Client: Which surface does this nanobody cover? The target is an ACT domain-containing protein from the Cyanobacteriota/Melainabacteria group, with the sequence MRFTLEVTMTNSEGALERLLGRLRQRGFGILALNADVSGDYASLGARITVESMRPVEAALKQIAKLYDVEQVKVHHAEQEHAKRQNQPAELCLSL

The starting nanobody is QVQLQESGGGLVQAGGSLRLSCAASGRTDNIVIMGWYRQAPGKERELVATIDSDGSTNYADSVRGRFTIARDNAKNTVYLQMNSLNPEDTAVYYCNAKLLGPDGEDADTYWGQGTQVTVSS

Modelled complex:
């Protein structure tokens, strides 16, 4: 499965290296990385596409343990392309 | 969401000891890791120690061997035992907790309000 992780972290020395290392050590292959430092240089945002046989919850648990990491969000490519049910089921017939 | 309450700060002479406590209440069964940070006037906040849900600990080099972090699972409380204190340890000490969201698709950080530790020479 492929997942995109959106990570917000402090811009500490070695923070990105620790993040990437933790993912690899725990069995998540890194397919793509985009990282940008905030305008005040205090924060780092990283968007990481990973591939693994492991569930995404395992990745979140591992990288949330890093003291540099403030927030993590997951984006599923398959779920992003799946349209939300357009209307509450009680108001719509399946068409 | 979780509420964190620090206690145990105060004034102590160099060479002395203090024990900080951080009590967590609210949604505590989703806590992945808890930690202590400190910020001295005019400096950036820095890591002191962490303890995760598996009991694994991590320490900043500046406190290794002098500070000990421990958790009481029954009370959802984390302690920081600080020994051999010196004036450079003077700071506001903050507790934090990192929680996994209920759907397992996000993680967020919650902070306490801090407790002052002052080490006099």
């Amino acid at each position: 499965m492929r997942f995109t992780l959106e990570v917000t972290m402090t811009n500490s020395e070695g923070a990105l290296e620790r993040l990437l290392g933790r993912l690899r050590q725990r069995g998540f292959g890194i397919l793509a990385l985009n990282a940008d430092v905030s305008g005040d240089y205090a924060s780092l945002g990283a968007r990481i596409t990973v591939e693994s046989m492991r569930p995404v919850e395992a990745a979140l648990k591992q990288i949330a343990k890093l003291y540099d990491v403030e927030q993590v969000k997951v984006h599923h490519a398959e779920q992003e392309h799946a349209k939300r049910q357009n209307q509450p089921a009680e108001l719509c017939l399946s068409l | 969401q979780v509420q964190l309450q620090e206690s145990g700060g105060g004034l102590v002479q160099a060479g002395g000891s203090l024990r900080l406590s951080c009590a967590a209440s609210g949604r505590t069964d989703n806590i992945v890791i808890m930690g202590w940070y400190r910020q001295a006037p005019g400096k950036e906040r820095e890591l002191v120690a962490t303890i995760d849900s598996d009991g694994s600990t991590n320490y900043a080099d500046s406190v290794r061997g002098r500070f000990t972090i421990a958790r009481d699972n029954a009370k959802n409380t984390v302690y920081l035992q600080m020994n051999s204190l010196n004036p450079e340890d003077t700071a506001v000490y903050y507790c934090n907790a990192k929680l996994l969201g209920p759907d397992g698709e996000d993680a967020d950080t919650y902070w306490g309000q801090g407790t002052q530790v002052t080490v006099s020479s």

Consultant: It covers a helix, a neighbouring strand and the loop joining them. CDR3 runs along the target's strand from E70 to V74, while CDR1 and CDR2 meet the helix around K65. Numbering is sequential along each chain. All structures and binding effects here are model predictions, not experimental findings. Each step is compared with the template, the best design so far.

Client: The binder's A107 touches target V72 and pairs with its backbone. Does A107V make the nanobody a weaker binder?

Consultant: No, a stronger one is predicted, and it becomes the template. Valine keeps the pairing and also reaches target L60 and A64, probably filling a hydrophobic space between helix and strand. Binder V32 now meets A64 too.

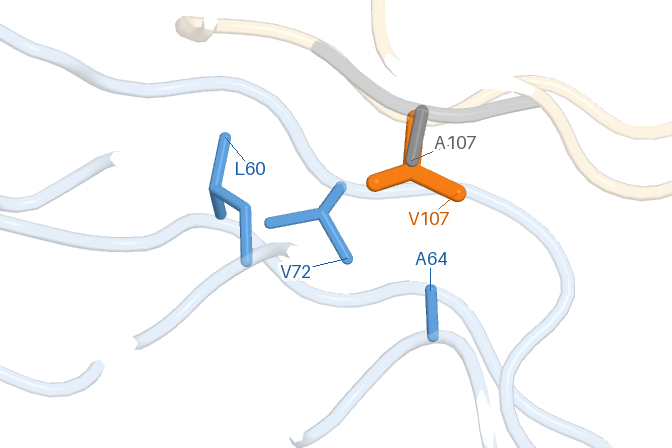
A107V beside target L60, A64 and V72, with the old side chain gray, the new one orange and target residues blue. Dashes in these pictures mark polar contacts in a single prediction; the description keeps to bonds found in a majority of the models.

Client: Binder L100 rests on target E57, L60 and K61; E105 hydrogen-bonds to H76 and the V74 backbone; V107 pairs with V72. What affinity change is expected for L100Y+E105D+V107P?

Consultant: A large predicted decrease, with no reliable pose. Proline lacks the amide hydrogen used in strand pairing, making it a suspect, though the three substitutions cannot be separated.

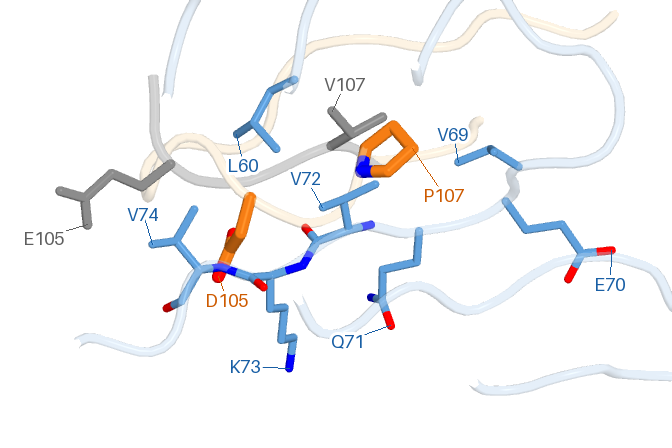
E105D and V107P overlaid on the earlier pose, near target L60 and V69 through V74.

Client: Binder D106 only grazes target L60, V72, K73 and V74. Does D106Y tighten or loosen the modelled complex?

Consultant: It loosens the modelled complex. Tyrosine makes no firm contact, and binder K98 loses its hydrogen bond to the target's Y67 backbone. The ring may be bulk this site cannot use.

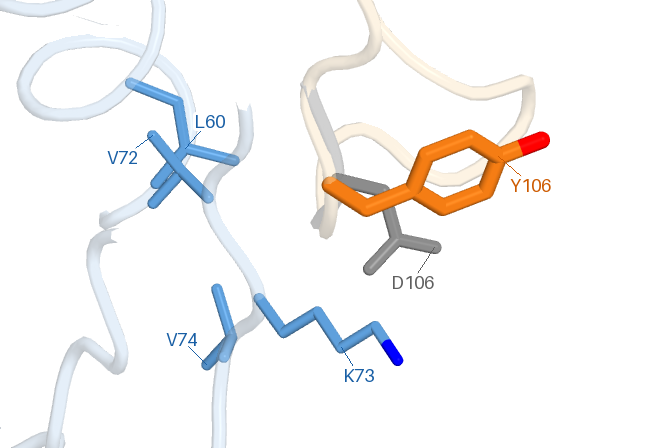
D106Y with target L60, V72, K73 and V74.

Client: Binder V32 lies against target A64 and K65. If the template acquires V32E, which way would binding move?

Consultant: Downward, the model predicts. Glutamate touches K61 and A64 without forming a salt bridge, and binder K98 loses its bonds to the L66 and Y67 backbone. In this setting the charge may go uncompensated.

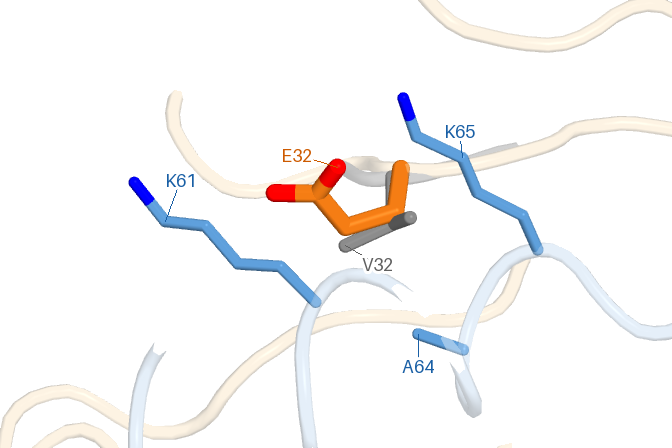
V32E with target K61, A64 and K65.

Client: Binder G104 just brushes target V56, E57 and L60. Does binding get worse or better with G104V?

Consultant: Much worse, by prediction. Valine presses against E57. The loop may need glycine's flexibility or small size here.

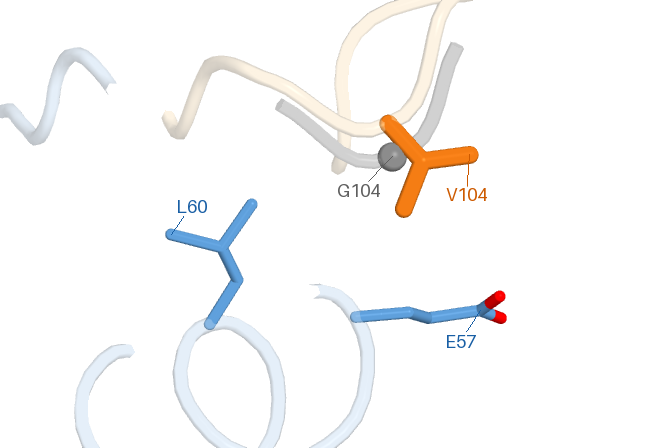
G104V with target E57 and L60.

Client: Binder D54 forms a salt bridge with target K65, while G104 and D106 skim the surface. Is D54L+G104A+D106L an improvement?

Consultant: No, a large predicted regression. A104 meets target E57 and L106 meets Q71 and K73, but L54 has no lasting contact, and binder K98 loses its bond to Y67. Losing the bridge and the glycine could both contribute.

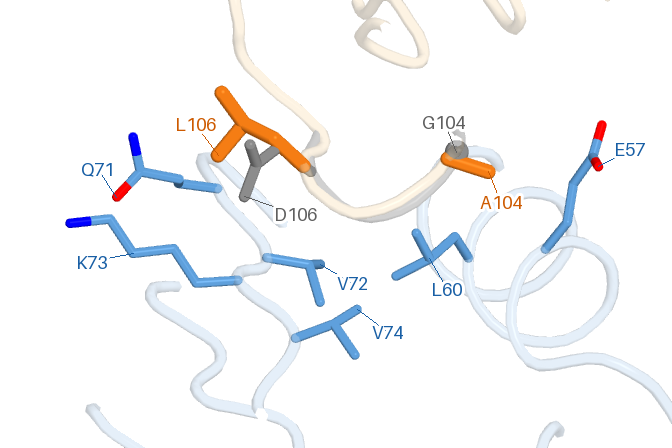
D106L and G104A with target E57, L60 and Q71 through V74.

Client: Binder D54 bridges to target K65, V107 sits among L60, A64 and V72, and D108 hydrogen-bonds to Q71. Does D54W+V107E+D108Q weaken binding?

Consultant: Yes, it is predicted to be far weaker, and no dependable pose emerges. Burying glutamate in the hydrophobic site at 107 is a plausible cause, but is not tested alone.

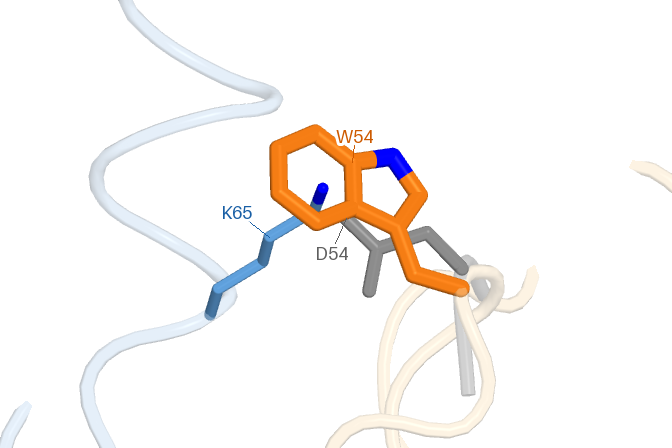
D54W overlaid on the earlier pose, beside target K65.

Client: What is the expected affinity change for D106T, where the binder's aspartate lightly touches target L60 and V72 through V74?

Consultant: An increase is expected, and this becomes the template. Threonine still only grazes L60, V72 and K73, so contacts do not explain the gain. Its small, beta-branched side chain may favor the extended backbone needed for strand pairing.

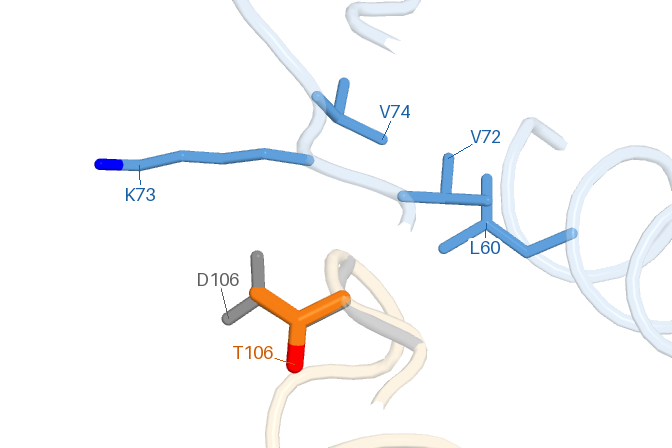
D106T with target L60, V72, K73 and V74.

Client: Binder V107 nestles against target L60, A64 and V72. Does V107G tighten or loosen the complex?

Consultant: It greatly loosens the modelled complex, leaving no trustworthy pose. Glycine presumably empties the hydrophobic site and makes the strand floppier, which fits valine's advantage over alanine.

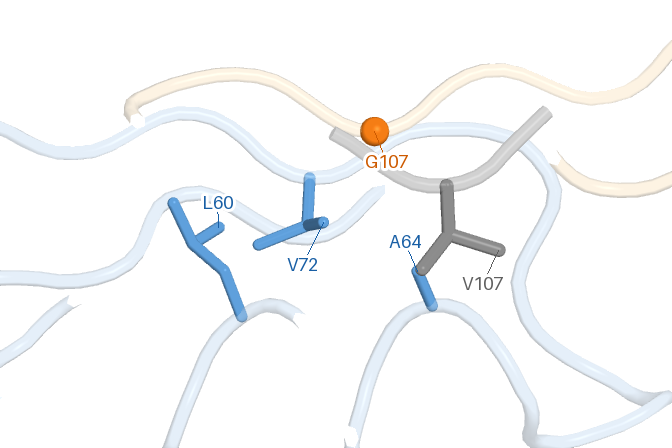
V107G with target L60, A64 and V72.

Client: Binder D52 lies against target K65 and forms a salt bridge with it. Where would D52G move binding?

Consultant: Downward, according to the prediction. Glycine keeps no stable target contact, so the cost probably reflects lost packing and charge pairing at the lysine.

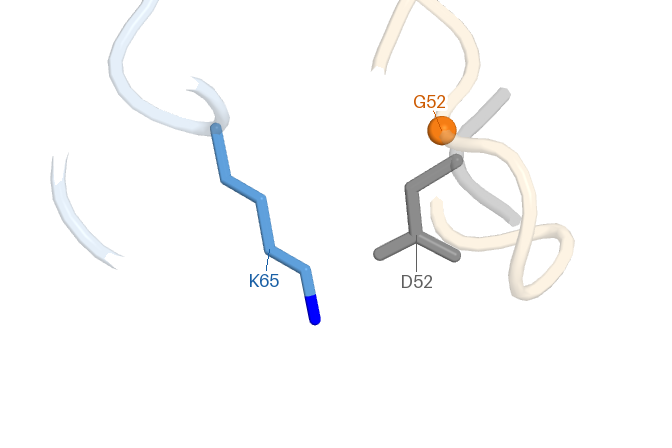
D52G with target K65.

Client: Binder N30 has no persistent contact with the target. Is binding worse or better with N30S?

Consultant: Most likely neither, in the model. Serine also stays clear of the target, and the template keeps asparagine.

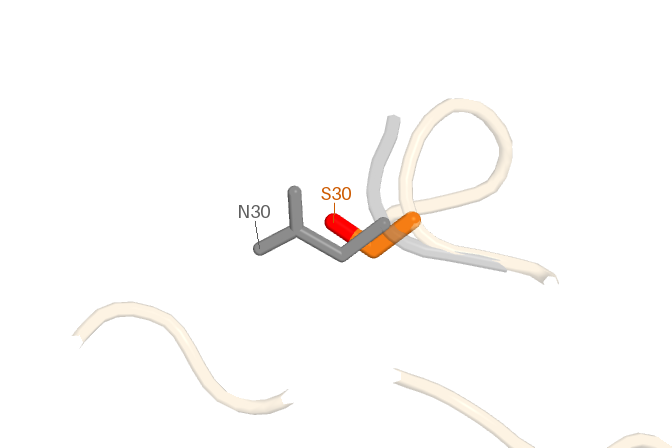
N30S, with no target residue near enough to draw.

Client: Binder V32 touches target A64 and K65, and D52 and D54 both bridge to K65. Does V32I+D52N+D54G improve binding?

Consultant: No, a regression is predicted. I32 touches only A64, N52 hardly reaches K65, and G54 loses contact. Leaving that lysine without an acidic partner is a likely explanation, though the substitutions act together.

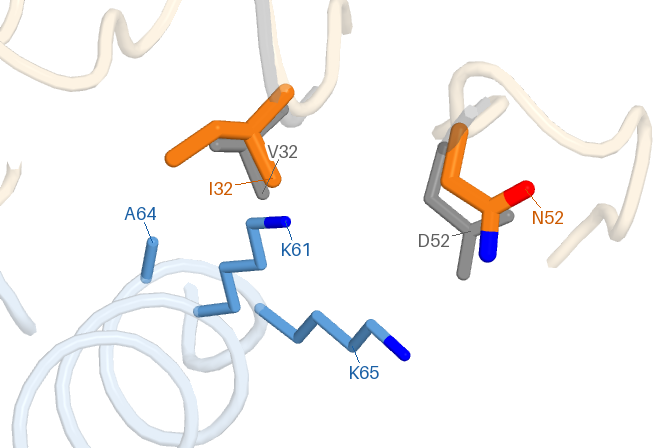
V32I and D52N with target K61, A64 and K65.

Client: Binder D108 hydrogen-bonds to target Q71. Does D108N make for a weaker binder?

Consultant: No, predicted binding is about the same, so the template stays. Asparagine keeps the hydrogen bond, suggesting the charge is dispensable.

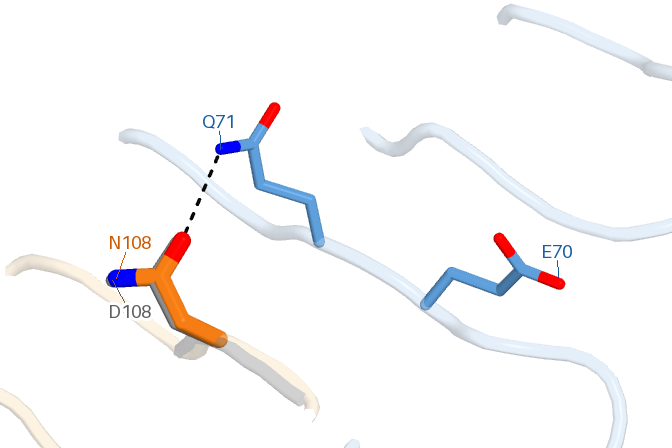
D108N with target E70 and Q71.

Client: Binder D52 bridges to target K65, L100 covers E57, L60 and K61, and E105 bonds to V74 and H76. What should we expect from D52E+L100T+E105P?

Consultant: A steep fall in predicted affinity. E52 keeps its bridge, but T100 misses E57, and P105 touches V74 with neither hydrogen bond. Binder D54 also loses its bridge, and K98 its bonds to L66 and V69. Broken strand pairing may be part of the cause.

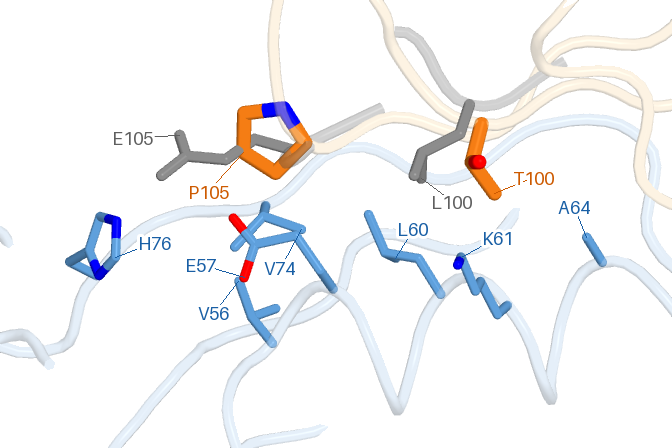
E105P and L100T with target V56, E57, L60, K61, A64, V74 and H76.

Client: Binder K98 hydrogen-bonds to the backbone of target A64, L66 and V69, V107 occupies the site by V72, and D108 bonds to Q71. Does K98A+V107W+D108L tighten or loosen the complex?

Consultant: It loosens the modelled complex sharply, and no convincing pose remains. Alanine cannot replace lysine's bonds, tryptophan may overfill the site, and leucine's side chain cannot hydrogen-bond. Any of these could matter.

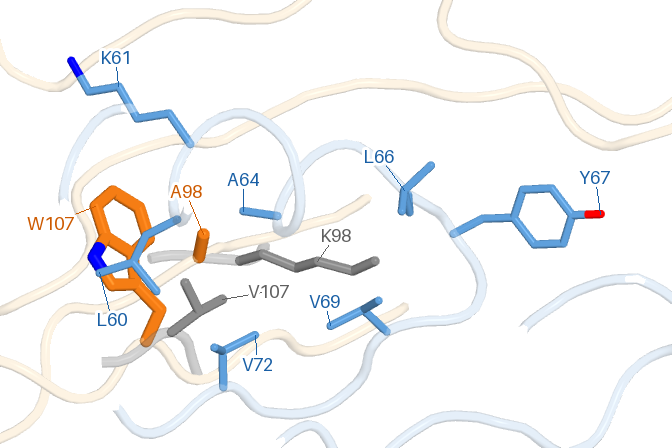
V107W and K98A with target L60, K61, A64, L66, Y67, V69 and V72.

Client: Binder I33 leans on target K65. If the template takes on I33W, which way does binding go?

Consultant: Down, the model suggests. Tryptophan keeps that contact and adds a hydrogen bond to the K65 backbone, but binder V32 comes off A64. The large ring may displace its neighbour.

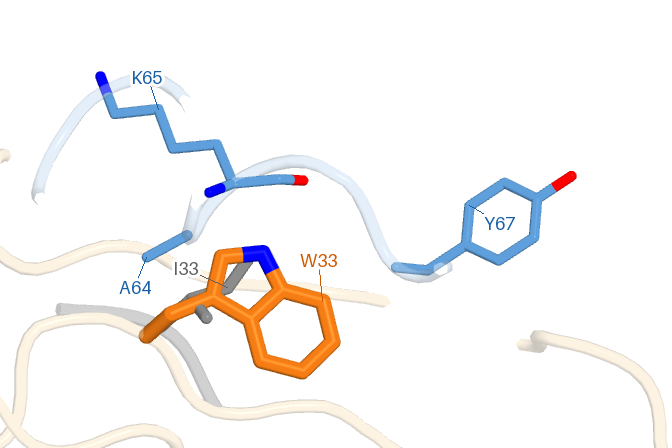
I33W with target A64, K65 and Y67.

Client: Binder G104 has only glancing contact with target V56, E57 and L60. Is G104D worse or better?

Consultant: Worse, as computed. Aspartate puts negative charge against E57, and binder L100 loses contact with that residue. Repulsion may contribute, but neutral valine does badly too, pointing to a need for glycine itself.

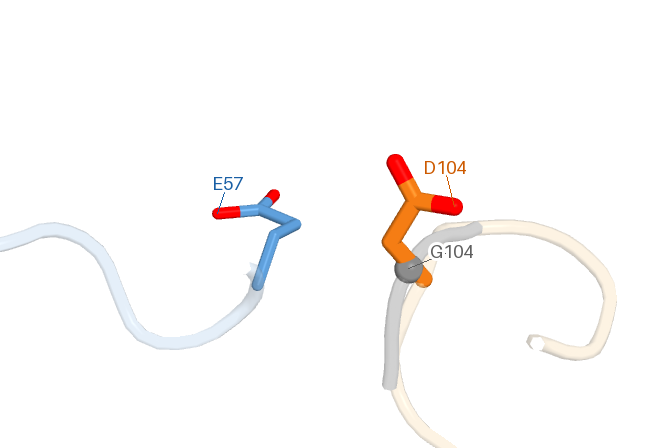
G104D with target E57.

Client: Binder V32 touches target A64 and K65, I33 touches K65, and D108 bonds to Q71. Does V32E+I33L+D108N represent an improvement?

Consultant: Yes, a predicted improvement, and it becomes the template. E32 touches K61 and A64 and now bridges to K65, L33 reaches Y67 as well as K65, and N108 keeps its bond. Binder K98 gains packing on Y67 and V69 while losing its L66 bond, and D54 loses its bridge. Since V32E alone is unfavorable and D108N alone neutral, leucine may help seat the glutamate, but I33L is never tested separately.

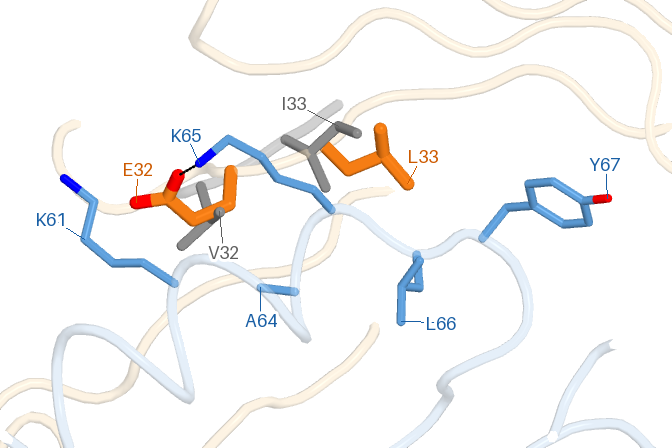
V32E and I33L with target K61 and A64 through Y67.

Client: Binder T109 rests on target E70 and bonds to its backbone through both backbone and side chain. Does T109D weaken binding?

Consultant: Yes, greatly, in the prediction. Aspartate still touches E70, but the hydrogen bonds vanish. It probably cannot stand in for threonine's hydroxyl, and it sets like charges side by side.

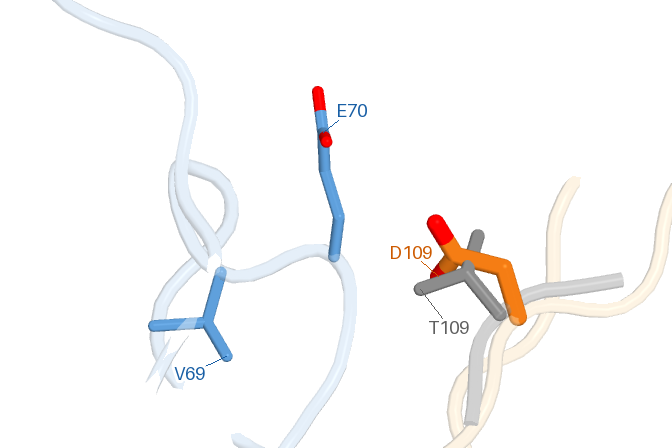
T109D with target V69 and E70.

Client: Which design is best overall?

Consultant: The one carrying V32E+I33L+D106T+A107V+D108N. It is predicted to bind far better than the start, with a confidently modelled interface. Its sequence is QVQLQESGGGLVQAGGSLRLSCAASGRTDNIELMGWYRQAPGKERELVATIDSDGSTNYADSVRGRFTIARDNAKNTVYLQMNSLNPEDTAVYYCNAKLLGPDGETVNTYWGQGTQVTVSS

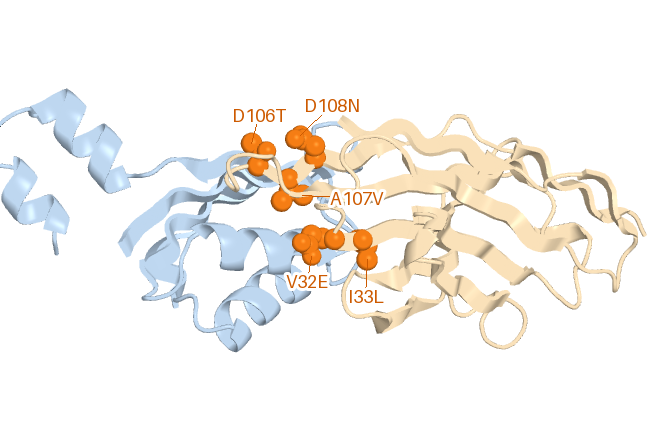
The final complex, with the target pale blue, the binder pale orange and side chains that differ from the start as orange spheres.

Client: So what does this target want from a binder?

Consultant: The predictions favor a CDR3 that pairs with the target's strand, through binder positions 105, 107 and 109 opposite V74, V72 and E70. They favor valine at 107 for the hydrophobic site by L60 and A64, threonine at 106 and 109, glycine at 104, and aspartate or asparagine at 108 for Q71. Binder K98 holds the target's loop and L100 covers the helix, though neither is varied alone.

Target K65 appears to want an acidic partner, with binder D52 retained and E32 favored only alongside L33 and N108. The predictions argue against proline in the paired strand, an emptied site at 107, bulky aromatics at 33 and 106, and acids facing target E57 or E70.